Mutations in an antibody Fv modelled against rice tropinone reductase I

The target is tropinone reductase I from Oryza, possibly a single domain of it (residues written without a prefix): MASSGAGRDERWILAGATALVTGGSKGIGRAIVEELVGFGSTVHTCARSEAELSRCQEELTAKGLAVSFSVCDVSVRTDREELVSRVRELFGGKLNILIFTIW

The starting Fv, and first template, has heavy (H:) and light (L:) chains, each numbered sequentially: VH: QVQLQQSGAELVKPGASVKLSCKASGYTFTLYSMQWVKQRPGQGLEWIGEIYPGFGTINYNQKFKGKATLTVDTSSSTAYMQLSSLTSEDSAVYYCANLRVSSAYWGQGTTLTVSS VL: DVVMTQTPLSLPVSLGDQASISCRSSQSYDDEYSLRRVHWYLQKPGQSPKLLIYKGSNRASGVPDRFSGSGSGTDFTLKISRVEAEDLGVYFCSQEANFTLTFGGGTKLEIK

Backbone model:
Amino acid sequence: MASSGAGRDERWILAGATALVTGGSKGIGRAIVEELVGFGSTVHTCARSEAELSRCQEELTAKGLAVSFSVCDVSVRTDREELVSRVRELFGGKLNILIFTIW
Amino acid sequence: QVQLQQSGAELVKPGASVKLSCKASGYTFTLYSMQWVKQRPGQGLEWIGEIYPGFGTINYNQKFKGKATLTVDTSSSTAYMQLSSLTSEDSAVYYCANLRVSSAYWGQGTTLTVSS
Amino acid sequence: DVVMTQTPLSLPVSLGDQASISCRSSQSYDDEYSLRRVHWYLQKPGQSPKLLIYKGSNRASGVPDRFSGSGSGTDFTLKISRVEAEDLGVYFCSQEANFTLTFGGGTKLEIK
């Protein structure tokens, strides 16, 4: 069974992890983004519109949470490919965590 | 160089299942989706679905739900498509493809013949 | 479901002619997004398809400038300004949306 020390070590393992969370501007996706950033992960997220992202960024900045964003309609194949390519470049070729939340 | 090497031609009886393979090389298998496409003579190209090998997410053409099952083995950089309950309508050439934004890479195709 | 209708089904031409292939989608998007969802492929006899035009008007690497794509709304066009013998084959359009990819029925370019 995991000990209390293992739980603490798991939090430190998330520090420095890189994550892409789709649909992270609201709802469950937003909650996941906030949790990952809180554990020290570098997080990129997306939404379908600039207005939605701007509102989300203002709210997260007010909480002291730094997240990078892009516009992406994940239902469109080339949008998904461009998103993954951009995130790969942003994270130096590494992506540890991918969460699709728009479905 | 990106290469997609597909398994050889298959001759099978109606009602059987078949598992087609597509081995990828020359790129990081887990960073791109793999597409599957059917081509019957006179019918053109028909999209079956896609799988993201790094995360296991699959999108199917609704027409092929229940007919096709997409899987991957990331340790061997190989994508698979199983076709079940075969009929003569399943006789076709099947392609795997890595369809990016400004480039595309296609396997050589696998001919499936379903014959009684 | 999206349907992509290509015309003509067969297009016989003489070398040096201009050729024009049309593709019509059953689903309308606003003009900014409609063209970028469309791509064109060429399948030469005995070969796998190859990407020619992506996002409606951009040539893939190695594609000659005699190929051009355009369109808006539901109507998209591939043009070949001067057909060469190497252009023989079947041309397919495709559209992507709503987690799906749909191909047109194909246009066979035949040299007279």

All structures and binding effects here are predictions, obtained by scoring computer-generated interfaces rather than by measurement.

1. The first mutant combines L:H39Y and L:F99R. In CDR-L1, L:H39 only grazes R77 and T78, while L:F99 in CDR-L3 rests on V74 and S75 and shares a backbone hydrogen bond with S75. The pair is far inferior to the template by the score. No reliable pose emerges. Arginine may suit the greasy V74 poorly, though the bulkier tyrosine could also be responsible.

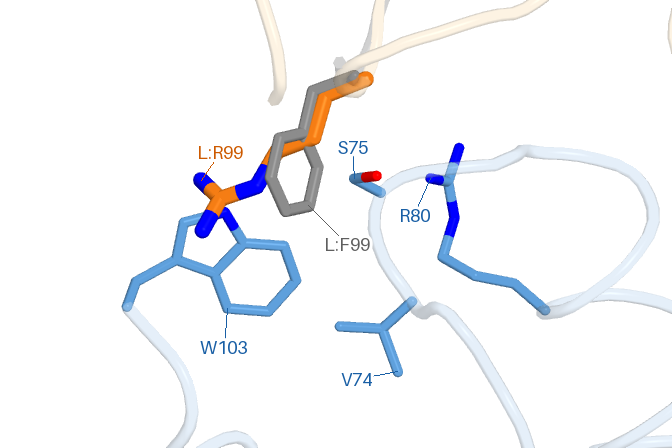
L:F99R laid onto the template's pose near V74, S75, R80 and W103, with the old side chain gray, the new one orange and target residues blue. Throughout, dashed lines are the polar contacts of just the one model drawn; the text follows the consensus of the predictions, so the two can differ.

2. H:L31D replaces a CDR-H1 leucine that lies against R88 in the target's helix. By the score this mutant is superior, and it becomes the template. The aspartate still leans on R88 and adds a salt bridge and a hydrogen bond from its own backbone. The gain probably comes from answering the arginine's charge, which leucine cannot do.

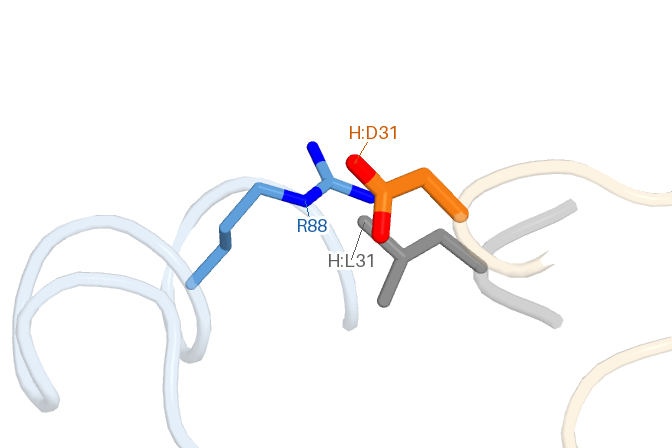
H:L31D beside R88.

3. H:Y32L is paired with L:N98T. H:Y32 in CDR-H1 brushes E81, and L:N98 in CDR-L3 bonds backbone to backbone with S75. The score places the mutant far below the template. Its position on the target is uncertain, and these sparse contacts do not explain why; either mutation might disturb the shape of its loop.

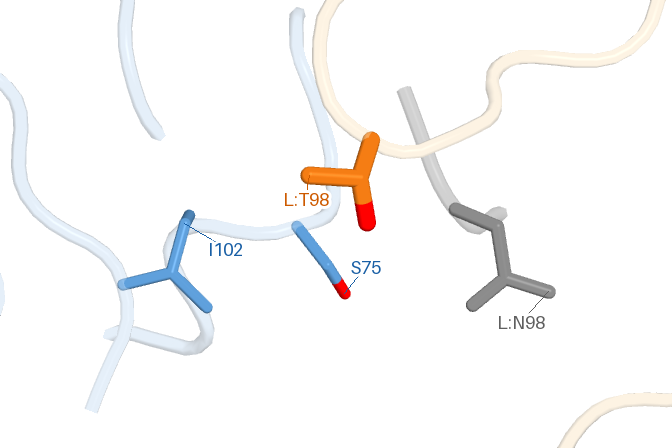
L:N98T with S75 and I102.

4. H:V101T alters a CDR-H3 valine that sits against T78, E81 and E82 on the helix. The result is inferior by the score. Threonine stays on T78 and hydrogen-bonds to E81 through side chain and backbone, but loses E82. Elsewhere, L:E96 gains a bond to the R77 backbone and H:Y52 loses one to R80. The new bonds apparently fail to repay these losses.

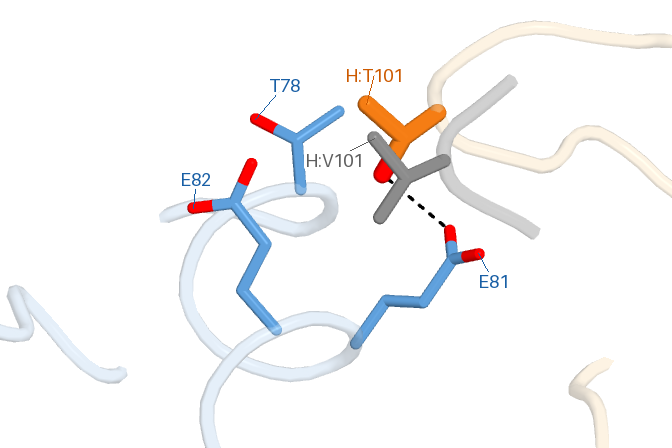
H:V101T among T78, E81 and E82.

5. L:E96L and L:N98Q both fall in CDR-L3. L:E96 nestles against V76, R77 and T78, forming a salt bridge with R77 and hydrogen bonds to the side chain and backbone of T78; L:N98 holds the S75 backbone. This mutant proves far inferior by the score, and its pose is unresolved. Leucine cannot supply the glutamate's polar bonds, a plausible cause, although the glutamine is not tested alone.

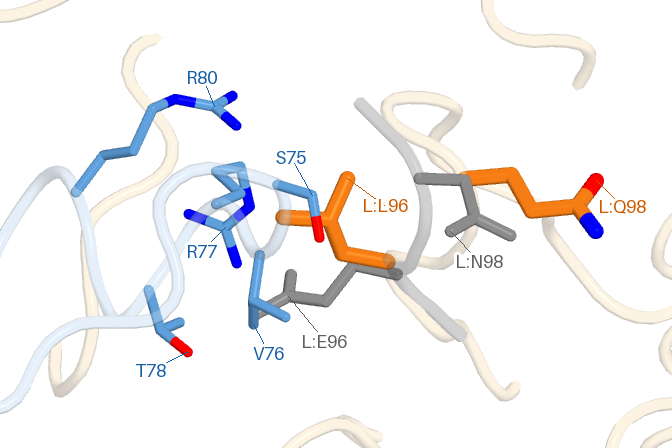
L:E96L and L:N98Q laid onto the template's pose around S75, V76, R77, T78 and R80.

6. H:G54F puts an aromatic ring on a CDR-H2 glycine that has no consistent contact with the target. The mutant is superior by the score and is adopted as the template, retaining H:D31. The ring settles against L20, V84, L95 and L98, and its neighbours H:Y52 and H:F55 now also reach V84. Covering this hydrophobic patch, where strand, helix and loop residues meet, is the likely benefit.

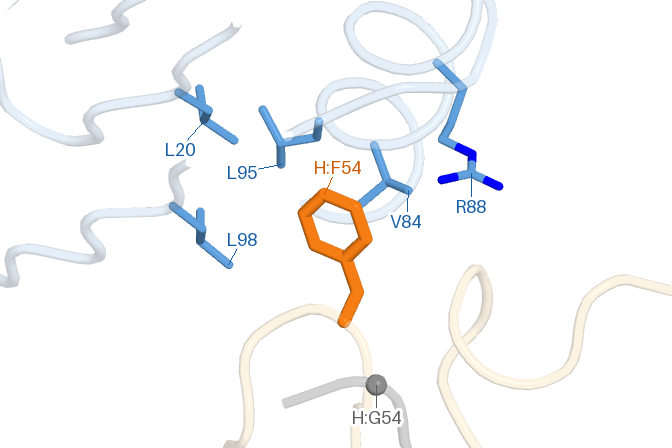
H:G54F with L20, V84, R88, L95 and L98, the old binder laid onto the new pose.

7. H:E50L exchanges the CDR-H2 glutamate that forms a salt bridge with R80. Judged by the score, it is far inferior. The model finds no dependable placement. Since this is the only mutation, the result suggests that R80 needs its acidic partner and that a nonpolar side chain of similar size is no substitute.

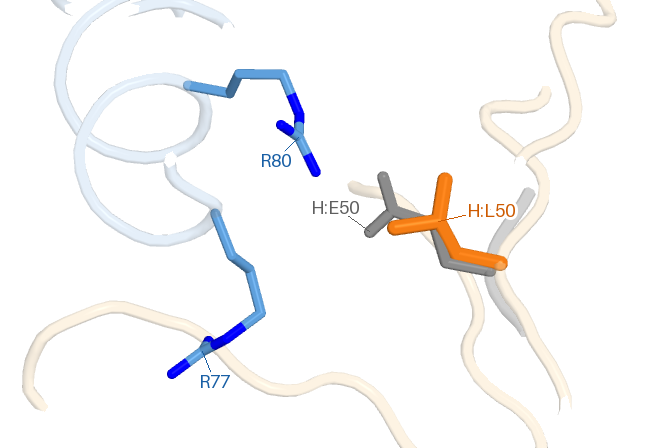
H:E50L laid onto the template's pose near R77 and R80.

8. L:F99G removes the ring that, in the current template, lies on V74, S75 and I102, at a position also bonded to the S75 backbone. The mutant is far inferior by the score. Glycine keeps that bond and adds a backbone bond to R80, but the packing vanishes. H:R100 also loses its bond to R77, and H:E50 approaches the like-charged E81. Backbone bonds alone seem unable to replace the ring's hydrophobic contact.

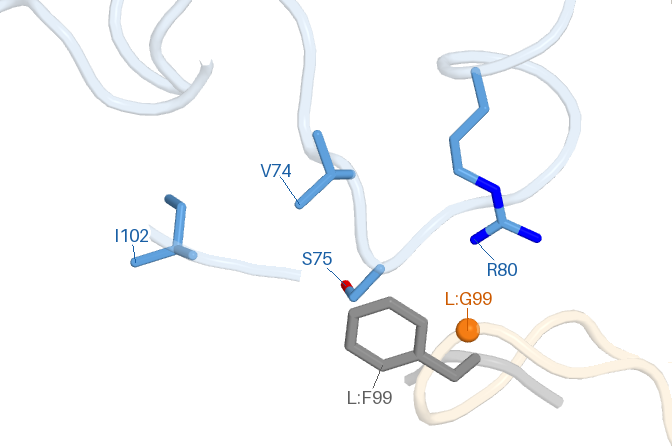
L:F99G with V74, S75, R80 and I102.

9. H:S33K lengthens a CDR-H1 serine whose hydroxyl and backbone both hydrogen-bond to E81. The score rates this mutant far inferior. No trustworthy pose is obtained. Although lysine could in principle pair with E81, it may be too long for this site and would bring positive charge close to R77 and R80.

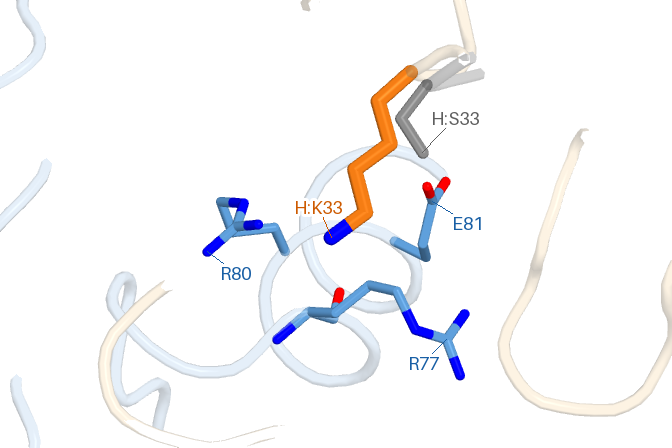
H:S33K laid onto the template's pose near R77, R80 and E81.

10. L:K55Y changes the CDR-L2 lysine that makes a salt bridge with E82. By the score, the mutant is inferior. Tyrosine turns instead to T78, resting on it and hydrogen-bonding to it, while L:E96 loses its bond to the T78 side chain and its contact with V76. H:R100 also releases R77. The tyrosine probably gives up a useful charge pair only to compete for an already satisfied partner.

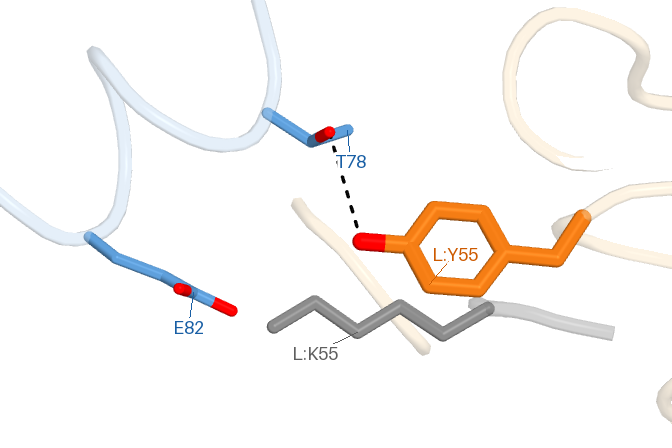
L:K55Y with T78 and E82.

11. H:D31P and L:K55E act on two salt bridges, that of H:D31 with R88 and that of L:K55 with E82. Together they are far inferior by the score, leaving the pose in doubt. Proline removes a charge and constrains the backbone, while glutamate would face an acid. Either could account for the decline.

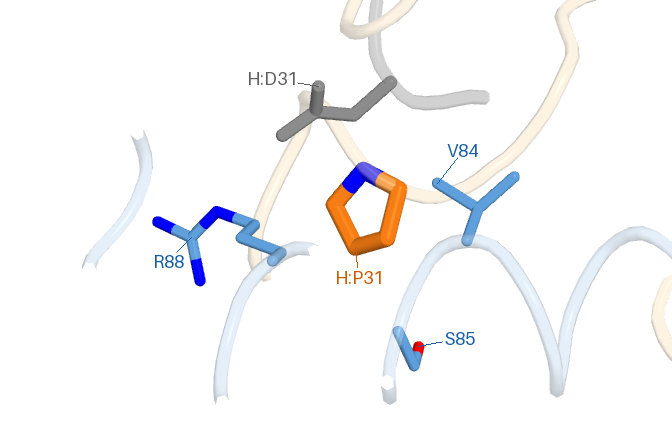
H:D31P with V84, S85 and R88.

12. H:V101S returns to the valine lying on T78, E81 and E82. This mutant is about level with the template by the score, and the valine stays. Serine touches T78 and E82 and hydrogen-bonds to both glutamates, although H:R100 loses its bond to R77. Unlike threonine, it keeps hold of E82, which may explain why it breaks even, though the two are tested on different templates.

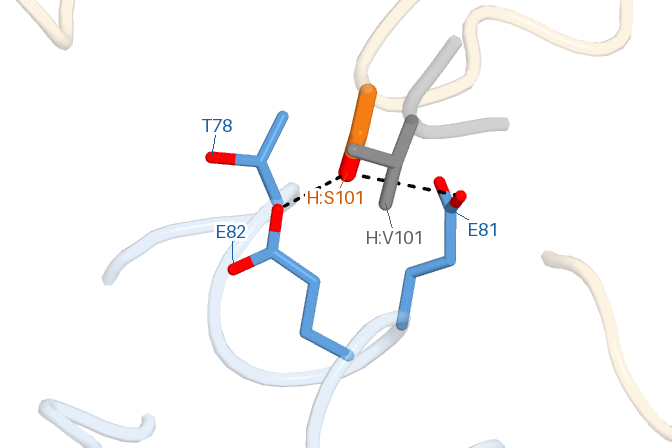
H:V101S among T78, E81 and E82.

13. H:F54N accompanies H:R100K. H:F54 covers L20, V84, L95 and L98, and H:R100 in CDR-H3 bonds to R77 through its backbone. The combination comes out far inferior by the score. It has no well-defined pose. A small polar amide on the hydrophobic patch is the more obvious suspect, as lysine preserves both charge and backbone, but their effects cannot be separated.

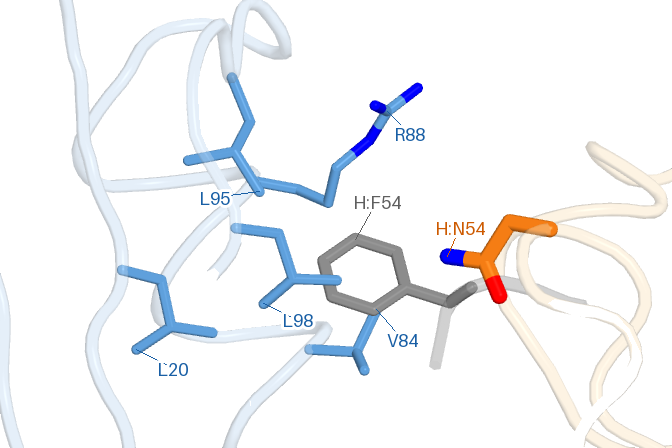
H:F54N laid onto the template's pose near L20, V84, R88, L95 and L98.

14. H:V101K is combined with L:E96Y. The valine contacts T78, E81 and E82; the glutamate touches V76, pairs with R77 and hydrogen-bonds to T78. Here the mutant is far inferior by the score and cannot be placed with confidence. Both replacements are larger and may crowd the start of the helix, and tyrosine lacks the charge that complements R77.

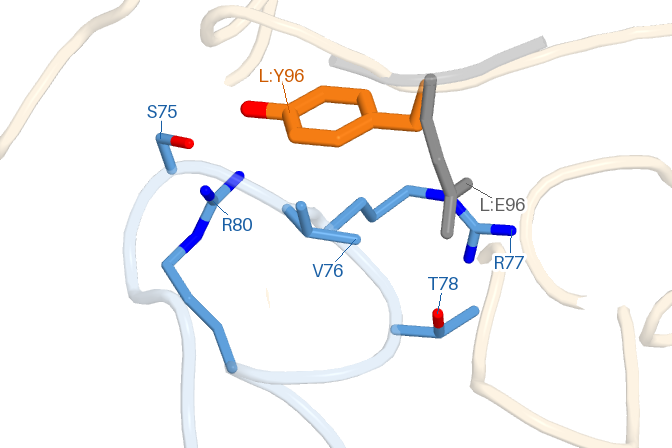
L:E96Y laid onto the template's pose around S75, V76, R77, T78 and R80.

15. H:L99K affects a CDR-H3 leucine that lies against R77 and bonds to it through the backbone. The score marks it as far inferior. No convincing complex is predicted, and repulsion between the lysine and R77 is a reasonable explanation.

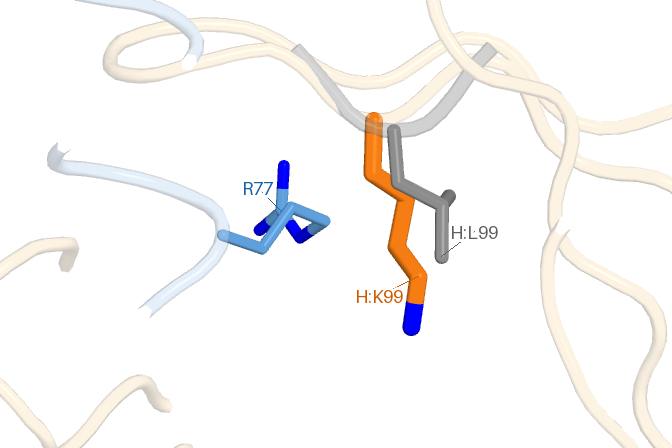
H:L99K beside R77.

16. H:Y32H and H:L99D change the tyrosine that skims E81 and the leucine that rests on R77. This mutant is superior by the score, and both mutations enter the template. Histidine hydrogen-bonds to E81. Aspartate keeps the leucine's contacts and adds a salt bridge to R77, whose backbone also gains a bond from L:E96. A preference for acid beside R77 would fit the lysine result, but neither mutation can be credited alone.

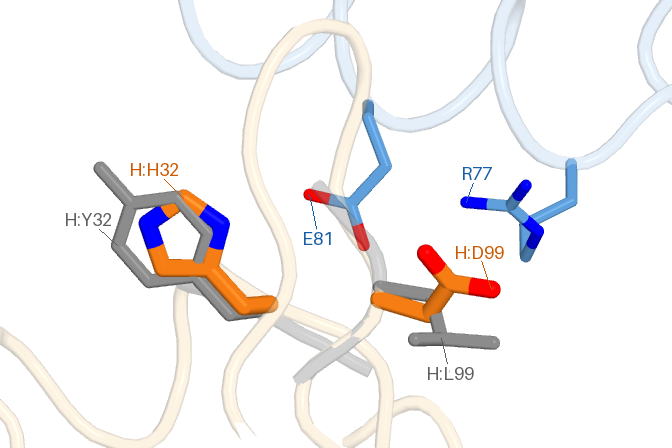
H:L99D and H:Y32H with R77 and E81.

17. H:F55P replaces a CDR-H2 ring now lying across R80, L83, V84 and F100. The mutant is far inferior by the score. Proline reaches only L98 and F100. H:Y52 regains its bond to R80 but leaves E81, while H:S33 loses its side-chain bond to E81 and H:D31 its contact with V84. Losing the broad ring, perhaps with a distorted loop, appears to loosen the hold on the helix.

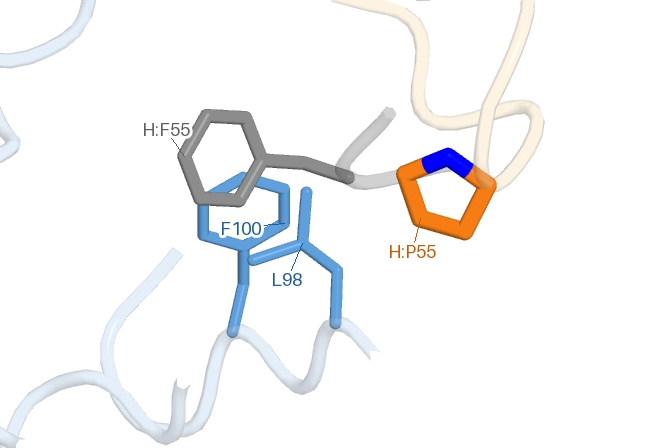
H:F55P with L98 and F100, the old binder laid onto the new pose.

The best design is mutant 16, which carries H:L31D, H:Y32H, H:G54F and H:L99D. It is far superior to the starting Fv by the score, and its interface is predicted with confidence.

Its sequence is: VH: QVQLQQSGAELVKPGASVKLSCKASGYTFTDHSMQWVKQRPGQGLEWIGEIYPFFGTINYNQKFKGKATLTVDTSSSTAYMQLSSLTSEDSAVYYCANDRVSSAYWGQGTTLTVSS VL: DVVMTQTPLSLPVSLGDQASISCRSSQSYDDEYSLRRVHWYLQKPGQSPKLLIYKGSNRASGVPDRFSGSGSGTDFTLKISRVEAEDLGVYFCSQEANFTLTFGGGTKLEIK

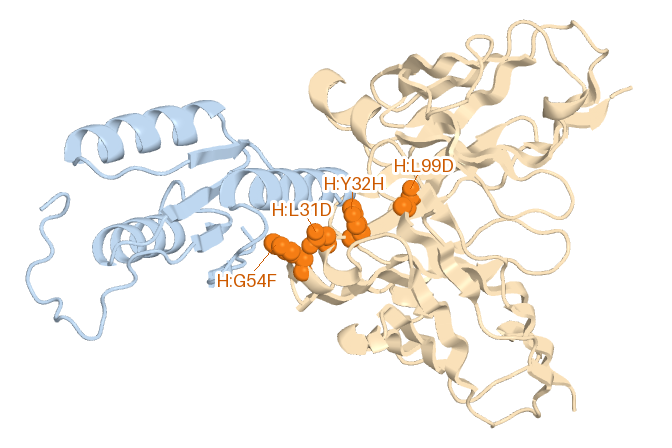
The whole final complex, with the target pale blue, the binder pale orange and side chains that differ from the start as orange spheres.

The predictions favor a binder that matches the charges along the helix from R77 to R88. Its arginines call for acids: L:E96 and H:D99 at R77, H:E50 at R80 and H:D31 at R88. E82 prefers the positive charge of L:K55, and L:R36 and L:R37 pair with D79 and D73, although those arginines are untested. E81 is served by the hydrogen bonds of H:S33 and H:H32. At H:101, a small side chain that reaches both T78 and E82, valine or serine, is favored.

The predictions also favor large hydrophobic side chains on either side of these charges. H:F54 covers L20, V84, L95 and L98, with H:F55 alongside on L83, V84 and F100. L:F99 covers V74 and I102, while its backbone and that of L:N98 hold S75. The changes to avoid are placing lysine at H:33 or H:99, near R77 and R80, trading a salt bridge for an uncharged side chain, and shrinking the rings that cover the hydrophobic patches.